Substitutions in a nanobody against H/ACA ribonucleoprotein complex subunit 2

The target was H/ACA ribonucleoprotein complex subunit 2 from rosids, possibly a single domain of it: MTGEPVNPKAYPLADAQLTTTILDLVQQAANYKQLKRELMKTLNRGISEFVVMAADTEPLEILLHLPLLAEDKNVPYVFVPSKQALGACGVTRPVIACSVTTNEGSQLKSQIQQLKDAIEKLLI

The starting binder was a 126-residue nanobody, numbered sequentially along its chain: QVQLVESGGGLVQAGGSLRLSCAASGRTFDLFSIGWFRQAQGKEREFVATIFLALGLTYYTNSVKGRFTISRDDATNTVYLQMNSLKPEDTAIYYCAAGEDYYDGGYYSESEYDYWGQGTQVTVSS

Structure prediction before any mutation:
């Protein structure tokens, strides 16, 4: 009856279907050079479209400033269940958080907007 | 471009105290973490302590917990390592390190840190 607990502070948590969609778009963003790991920099400079974080980060507390900063900057954010899956989207090193960035001419623009809308529904 | 300069190392008797300083300059606003590593003669460099700047969270390797305290002074962009109850096994070159990226190597891994100082020698005599 007991399952593996997800840290309740990892809110909002994407379900399995949304997680798959997020990771696919993150991989495409990496191919278009729209994926950044320098989150303080991208959020402070206003180029972040949304932020993805790994819910199984230990200790999770090292990520918990990001929801606050993203809210301050009006940027959607979401947790996915596995850093292993998120890390696979890194180019040279695994990551526990990343940001999809703005590119006005990107072929991903409509997909990014659709995903932002889905993430924002989780935050209401 | 971040530059880190350590100071405060030296020779001290066992049981004594030292305070190391790590002065950070350049684009320090974007830093995620500042930490301390040490390397004893003939050994690999090892994690000592780190501070995550956004929330002020601190973490220590077990062998120094309760004896070392990491802190910061935001006005001067300086991080301190207060080392109390020093032991001969604390003898090492101490390095300050700073990271700006969110890597999955754990805060105790050198790969989590992008900038490194030159090191300062701490020698603890018996």
């Amino acid at each position: 009856m007991t399952g593996e607990p997800v840290n309740p502070k990892a809110y909002p948590l994407a379900d399995a279907q949304l997680t798959t969609t997020i990771l696919d778009l993150v991989q495409q963003a990496a191919n278009y050079k729209q994926l950044k790991r320098e989150l303080m920099k991208t959020l402070n400079r206003g180029i972040s479209e949304f932020v993805v974080m790994a819910a199984d980060t230990e200790p999770l507390e090292i990520l918990l400033h990001l929801p606050l900063l993203a809210e301050d900057k009006n940027v959607p954010y979401v947790f996915v269940p596995s850093k292993q899956a998120l890390g696979a989207c890194g180019v040279t090193r695994p990551v526990i958080a990343c940001s999809v960035t703005t590119n006005e001419g990107s072929q991903l623009k409509s997909q990014i907007q659709q995903l932002k809308d889905a993430i924002e529904k989780l935050l209401i | 471009q971040v530059q880190l300069v350590e100071s405060g190392g030296g020779l001290v008797q066992a049981g004594g105290s030292l305070r190391l300083s790590c002065a950070a300059s350049g684009r320090t606003f974007d830093l995620f973490s500042i930490g301390w590593f040490r390397q004893a003669q003939g050994k690999e460099r090892e994690f000592v302590a780190t501070i995550f700047l956004a929330l002020g969270l601190t973490y220590y390797t077990n062998s120094v917990k309760g004896r070392f305290t990491i802190s910061r002074d935001d006005a001067t962009n300086t991080v301190y390592l207060q080392m109390n109850s020093l032991k001969p096994e604390d003898t090492a070159i101490y390095y300050c390190a700073a990271g700006e990226d969110y890597y999955d190597g754990g805060y105790y891994s050198e790969s989590e840190y992008d900038y490194w100082g030159q090191g300062t020698q701490v020698t603890v005599s018996s």

The site spanned two helical stretches of the target, around K41 and H65, and nearby loops, including the one from R93 to I96. The binder's CDR1 lay against the target's K41, R45, I62 and H65, CDR2 covered the stretch from P59 to H65, and CDR3 reached across to K83 and the R93 loop. Nothing was tested at the bench: all structures and changes in binding were computed. Each step was compared with the parent sequence, meaning the best design up to that point.

The first step was F32Y, in CDR1, and predicted binding strength came out lower than for the parent sequence. The phenylalanine had packed against the target's I62 and H65. Tyrosine adds a hydroxyl that may have been hard to accommodate there, but the variant could not be placed reliably on the target, so this remained an inference.

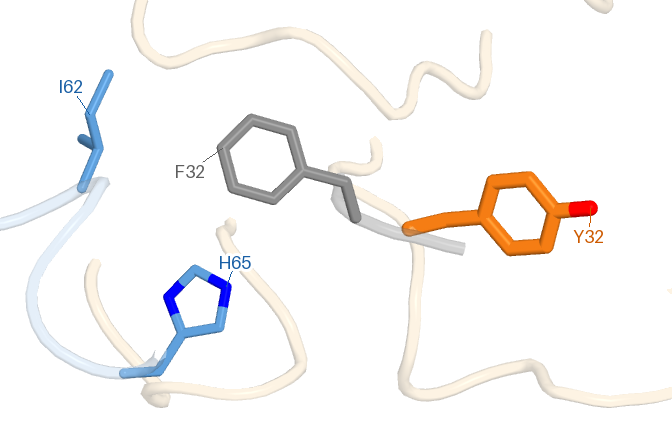
F32Y beside the target's I62 and H65, with the variant laid onto the earlier pose; in all close-ups the old side chain is gray, the new one orange and target residues blue. Only one of the repeated predictions is pictured each time, with dashes for its possible hydrogen bonds; only those that persist from model to model count as bonds in the text.

The second step combined R27F in CDR1 with Y102R in CDR3. By the model's reckoning, this made a weaker binder. R27 had sat near the target's like-charged K41 and R45. Y102 had packed among the target's L39, L63, H65, L66 and A97, hydrogen bonding to H65 and pairing backbones with I96. Arginine seemed a poor match for that largely nonpolar pocket, but with two substitutions and no dependable pose, neither could be singled out.

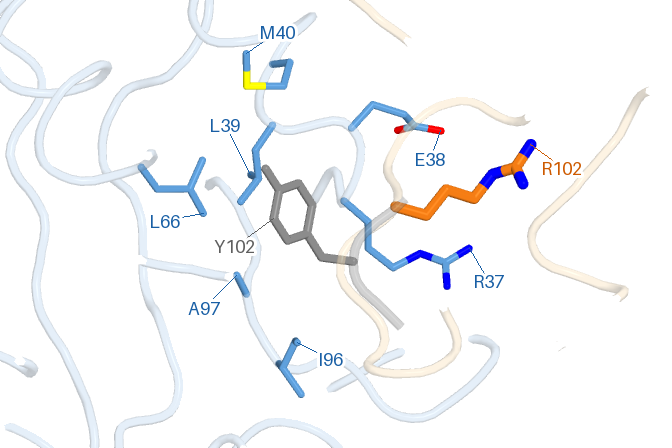
Y102R with the target's R37, E38, L39, M40, L66, I96 and A97.

With R27M applied alone, binding was predicted to be reduced. Removing a positive charge near the target's K41 and R45 might have been expected to ease repulsion, yet the variant had no well-defined binding position. The original contacts did not explain the loss.

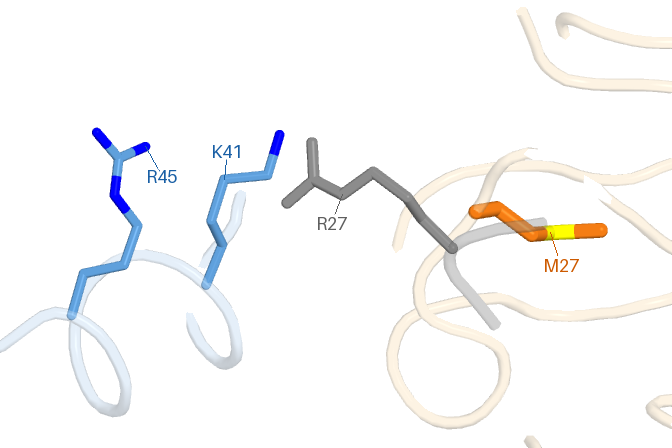
R27M near the target's K41 and R45.

Next came L57T in CDR2 with E100P in CDR3, and their modelled effect was to weaken binding. L57 had rested on the target's E61, while E100 had been close to the like-charged E38. Threonine offers less nonpolar surface than leucine, and proline restricts the backbone. Either could have mattered, and the predicted complex was too uncertain to show new contacts.

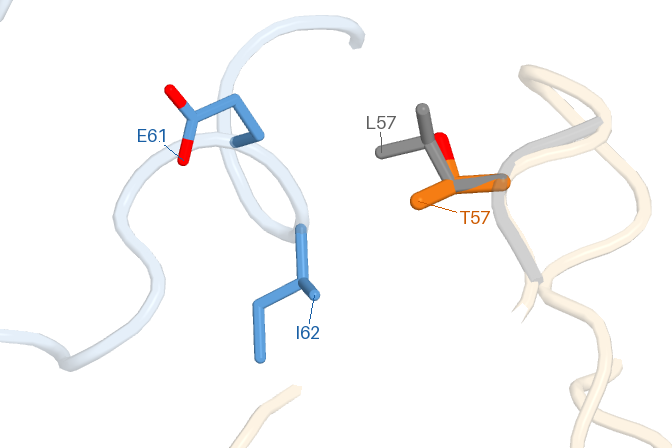
L57T beside the target's E61 and I62, with the variant laid onto the earlier pose.

Once F29L and D30L were made in CDR1, the binder was expected to grip more loosely than the parent sequence. F29 had only grazed the target's N44, whereas D30 had packed on K41 and formed a salt bridge with R45. Leucine cannot make that charge pair, a plausible cost, though the variant gave no reliable pose and the two substitutions were not separated here.

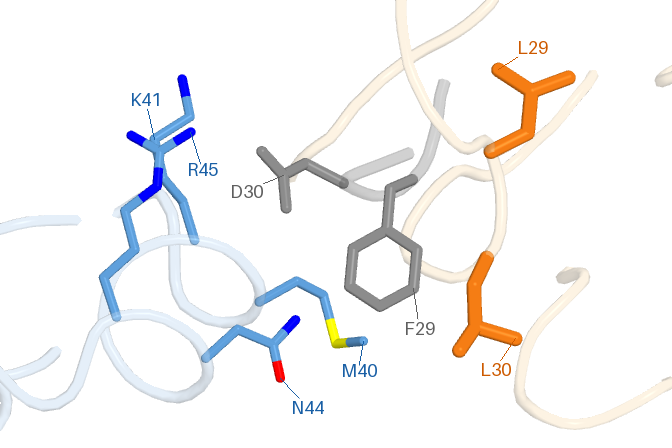
D30L and F29L with the target's M40, K41, N44 and R45, the variant laid onto the earlier pose.

The sixth step, D30Y, left predicted affinity diminished. A bulky neutral ring replaced the small acid facing the target's K41 and R45. The model could not settle on a complex, but loss of the salt bridge was again a reasonable suspect.

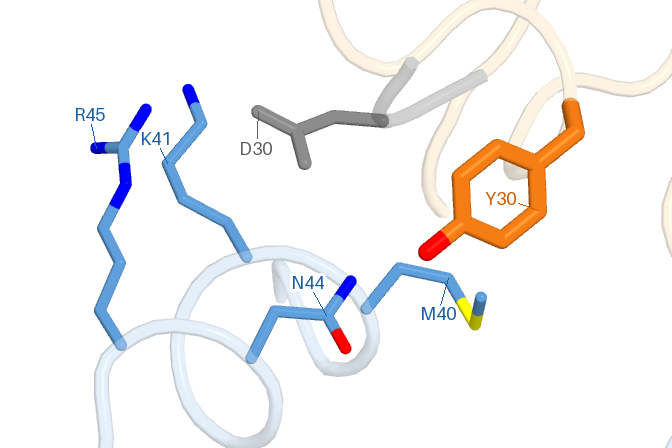
D30Y with the target's M40, K41, N44 and R45, the variant laid onto the earlier pose.

Computed binding strength for L57M was lower than for the parent sequence, with no trustworthy placement on the target. Methionine is nonpolar like leucine, but unbranched and more flexible. Together with the earlier threonine variant, this hinted that leucine's shape suited the contact with the target's E61. All the substitutions so far were discarded.

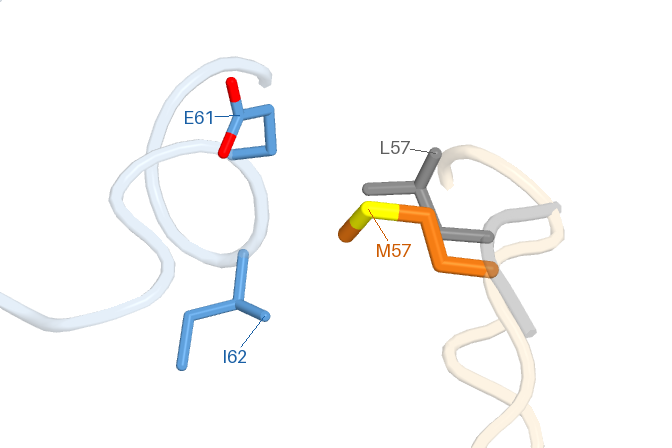
L57M beside the target's E61 and I62.

The eighth step was F29S, which the model rated a far stronger binder than the parent sequence. Where phenylalanine had only brushed the target's N44, the serine residue hydrogen bonded to it through the backbone. Elsewhere, the binder's L55 gained packing on the target's E61, and Y102 on M40. Since the new bond involved the backbone, the likely benefit was that a small side chain let CDR1 settle differently against the helix. F29S was carried forward into the parent sequence.

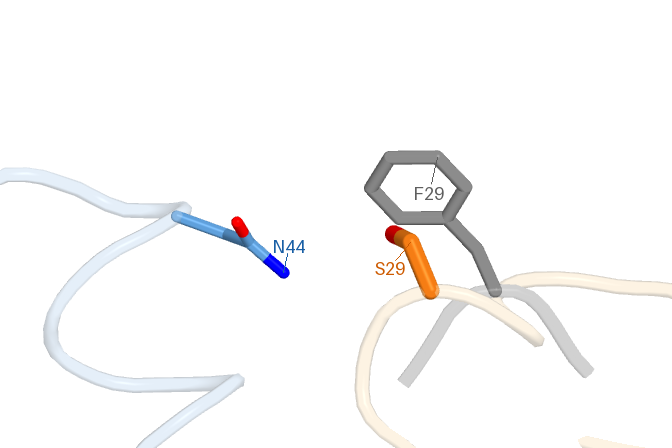
F29S and the target's N44.

With S111D applied in CDR3, binding was presumably maintained. In the new parent sequence, S111 had no consistent contact with the target, and aspartate made only a glancing one with R93. An acid near an arginine did not amount to a salt bridge, and the substitution was not kept.

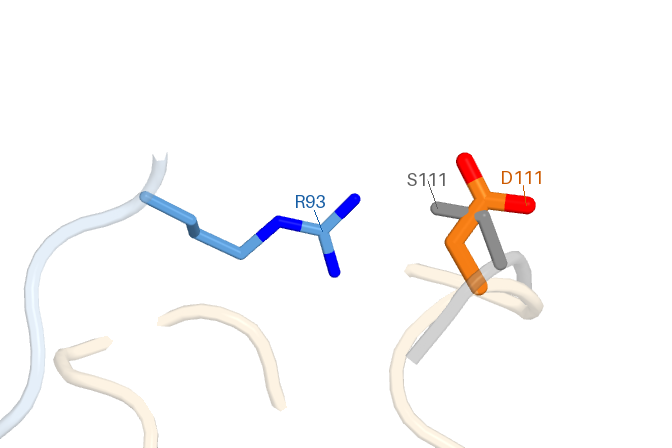
S111D near the target's R93.

What L31V did to predicted binding was leave it about as it was. Both side chains at this CDR1 position scarcely reached the target's M40. The binder's F32 picked up packing on the target's H65 and S111 a backbone hydrogen bond to R93, while Y102 lost packing on I96. These shifts brought no clear net gain, so L31 stayed.

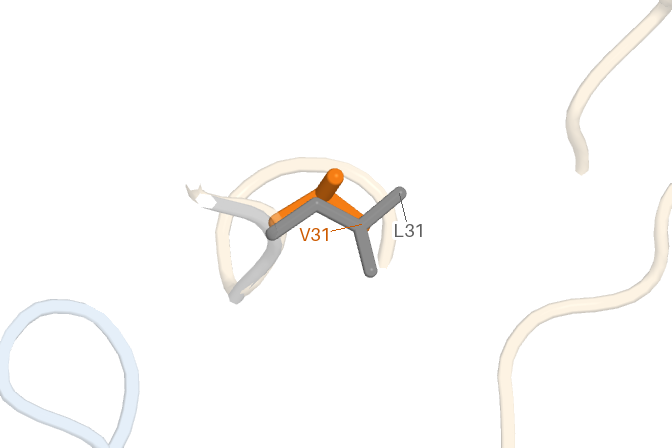
L31V, with no target residue close enough to be drawn.

Once Y102D was made, the binder was predicted to hold the target far more loosely. In the parent sequence, Y102 had packed against the target's L39, M40, L63, H65, L66, I96 and A97. It had also hydrogen bonded to H65 and made backbone-to-backbone bonds with R37 and I96. The aspartate variant had no credible pose. As with arginine earlier, a charged group probably could not stand in for an aromatic ring in a mostly nonpolar pocket, and this time the substitution had been made alone.

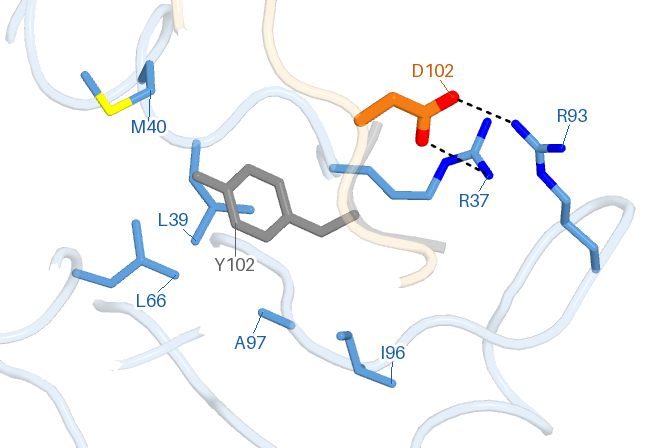
Y102D with the target's R37, L39, M40, L66, R93, I96 and A97.

For G106P in CDR3, computed affinity was roughly retained. Neither glycine nor proline kept up a contact with the target. The binder's D104 gained packing on the target's V95, and S111 a backbone hydrogen bond to R93. The loop appeared to tolerate the stiffer residue without profiting from it, and the parent sequence was unchanged.

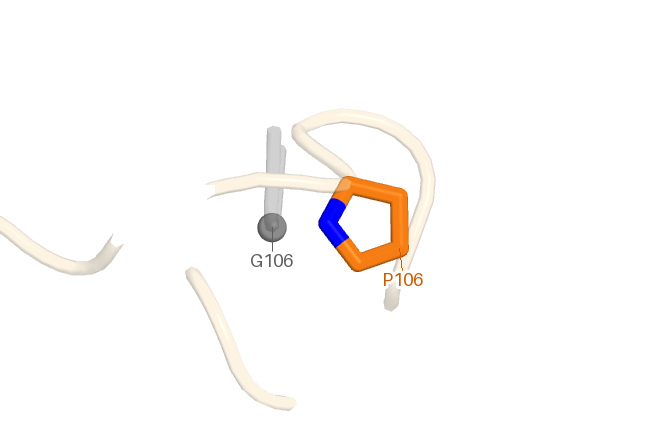
G106P, with the old binder laid onto the new pose and no target residue close enough to be drawn.

The thirteenth step paired D30S with Y59K in CDR2, and predicted binding strength fell below that of the parent sequence. Serine still packed on the target's K41 but lacked the salt bridge to R45. The binder's Y59 had lain against the target's P59, and lysine made no lasting contact in its place. Each substitution removed an interaction, so either or both could have been responsible.

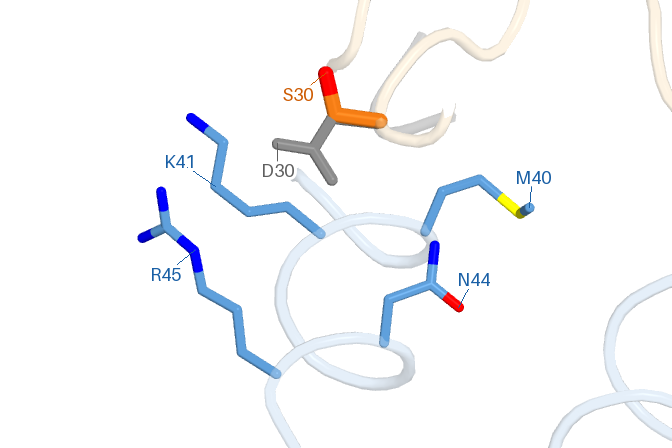
D30S with the target's M40, K41, N44 and R45.

D30L was then tried alone, and by the model's estimate it was a far weaker binder. A nonpolar side chain now stood where aspartate had met the target's K41 and R45, and no reliable complex emerged. In this background, one of the two substitutions from the fifth step was therefore enough to do serious harm.

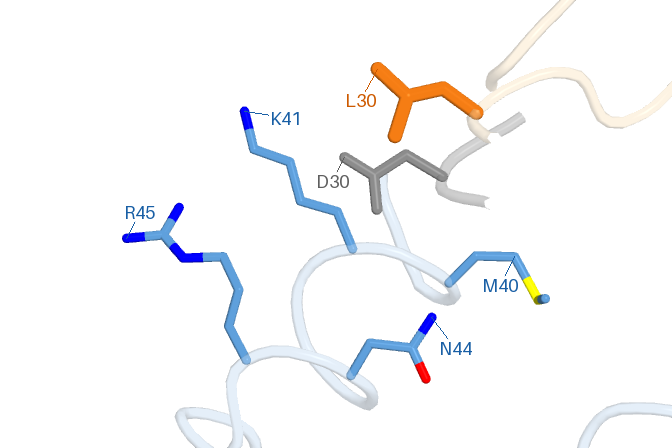
D30L with the target's M40, K41, N44 and R45.

With D30N applied, modelled binding was reduced. Asparagine is nearly the shape of aspartate but uncharged. It kept the packing on the target's K41 and made a hydrogen bond to N44, but lost the salt bridge to R45. The binder's F32 and D104 gained packing on the target's H65 and V95, respectively, while L55 lost it on E61. So close a substitute gave the clearest sign that the negative charge mattered, and D30 was retained.

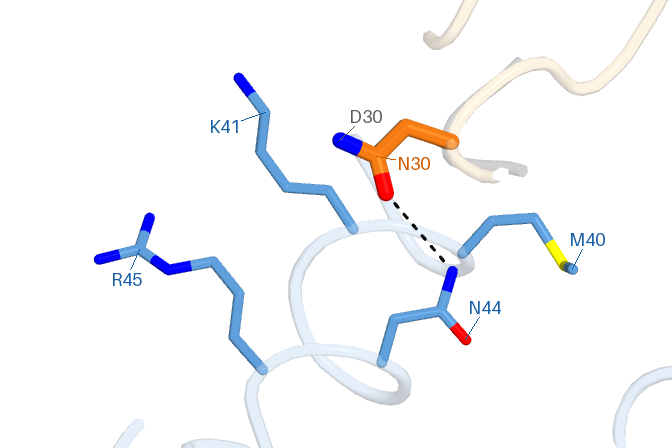
D30N with the target's M40, K41, N44 and R45.

The computed effect of A54P, in CDR2, was to strengthen binding. Proline packed on the target's H65, as alanine had. Around it, the binder's F32 gained packing on H65, and L55 gave up E61 for L64 and H65. Proline adds nonpolar surface and limits backbone motion, which may have held the loop in a shape suited to this helix. A54P joined F29S in the parent sequence.

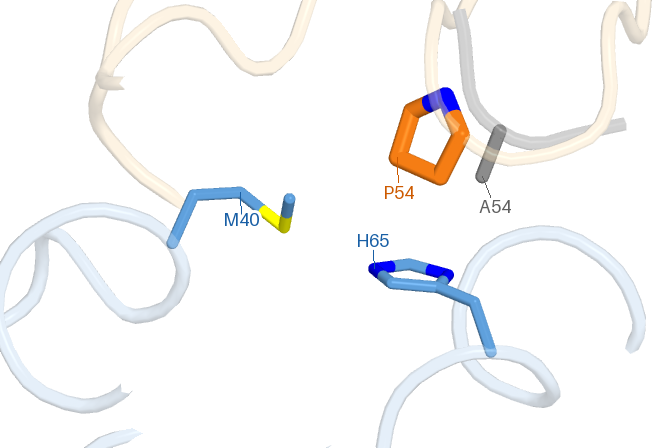
A54P with the target's M40 and H65.

Once Y108R and E112D were made in CDR3, the binder was expected to grip more tightly than the parent sequence. Position 108 had no stable target contact before or after. E112 had packed on the target's R93 and formed a salt bridge with it, and the shorter aspartate kept only the bridge. The binder's F32 gained packing on the target's I62 and D104 on V95, while Y103 lost its hydrogen bond to R93 and its packing on V95. These contacts did not clearly explain the gain, and neither substitution could be credited alone. Both were kept.

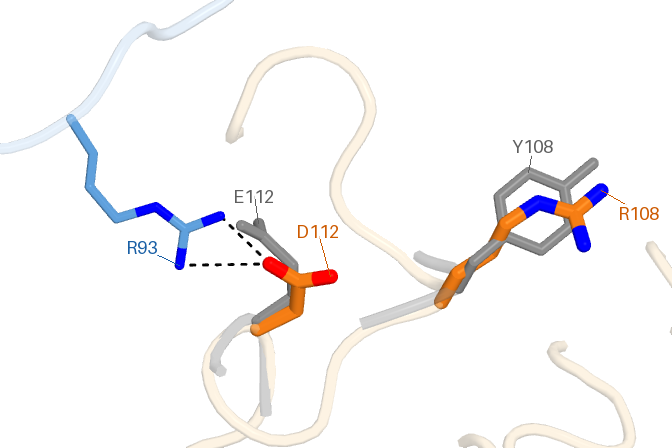
E112D and Y108R, with the target's R93.

The best design thus carried F29S, A54P, Y108R and E112D. It had a confidently modelled interface and was predicted to bind far better than the starting nanobody: QVQLVESGGGLVQAGGSLRLSCAASGRTSDLFSIGWFRQAQGKEREFVATIFLPLGLTYYTNSVKGRFTISRDDATNTVYLQMNSLKPEDTAIYYCAAGEDYYDGGYRSESDYDYWGQGTQVTVSS

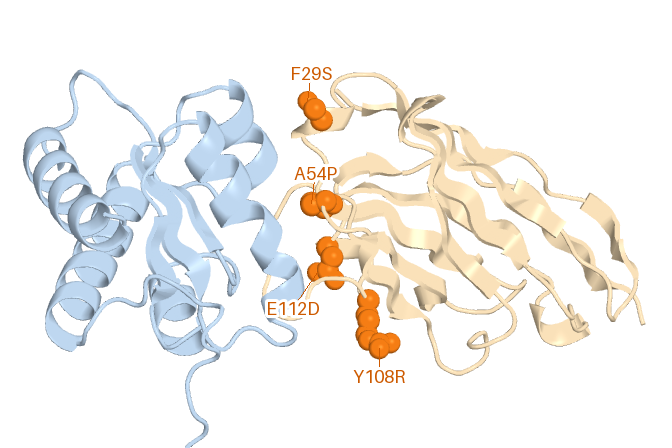
The whole final complex, with the target pale blue, the binder pale orange and side chains that differ from the start as orange spheres.

For this target, the predictions favored an aromatic residue, the binder's Y102, in the pocket lined by the target's L39, M40, L63, H65, L66 and A97, and an acid at binder position 30 to pair with R45. They favored a small residue at position 29, whose backbone reached the target's N44, and nonpolar cover for the helix from E61 to H65, supplied by the binder's F32, F52, P54, L55 and L57. In the final model, the binder's E100, D101, D104 and D112 also formed salt bridges with the target's K41, R37, K83 and R93, respectively, though none was tested alone. Positions 31, 106 and 111 tolerated the substitutions tried, without gain. The predictions argued against a charge at position 102, a neutral residue at 30, tyrosine at 32, and methionine in place of L57 or R27, even though that arginine sat beside a like charge.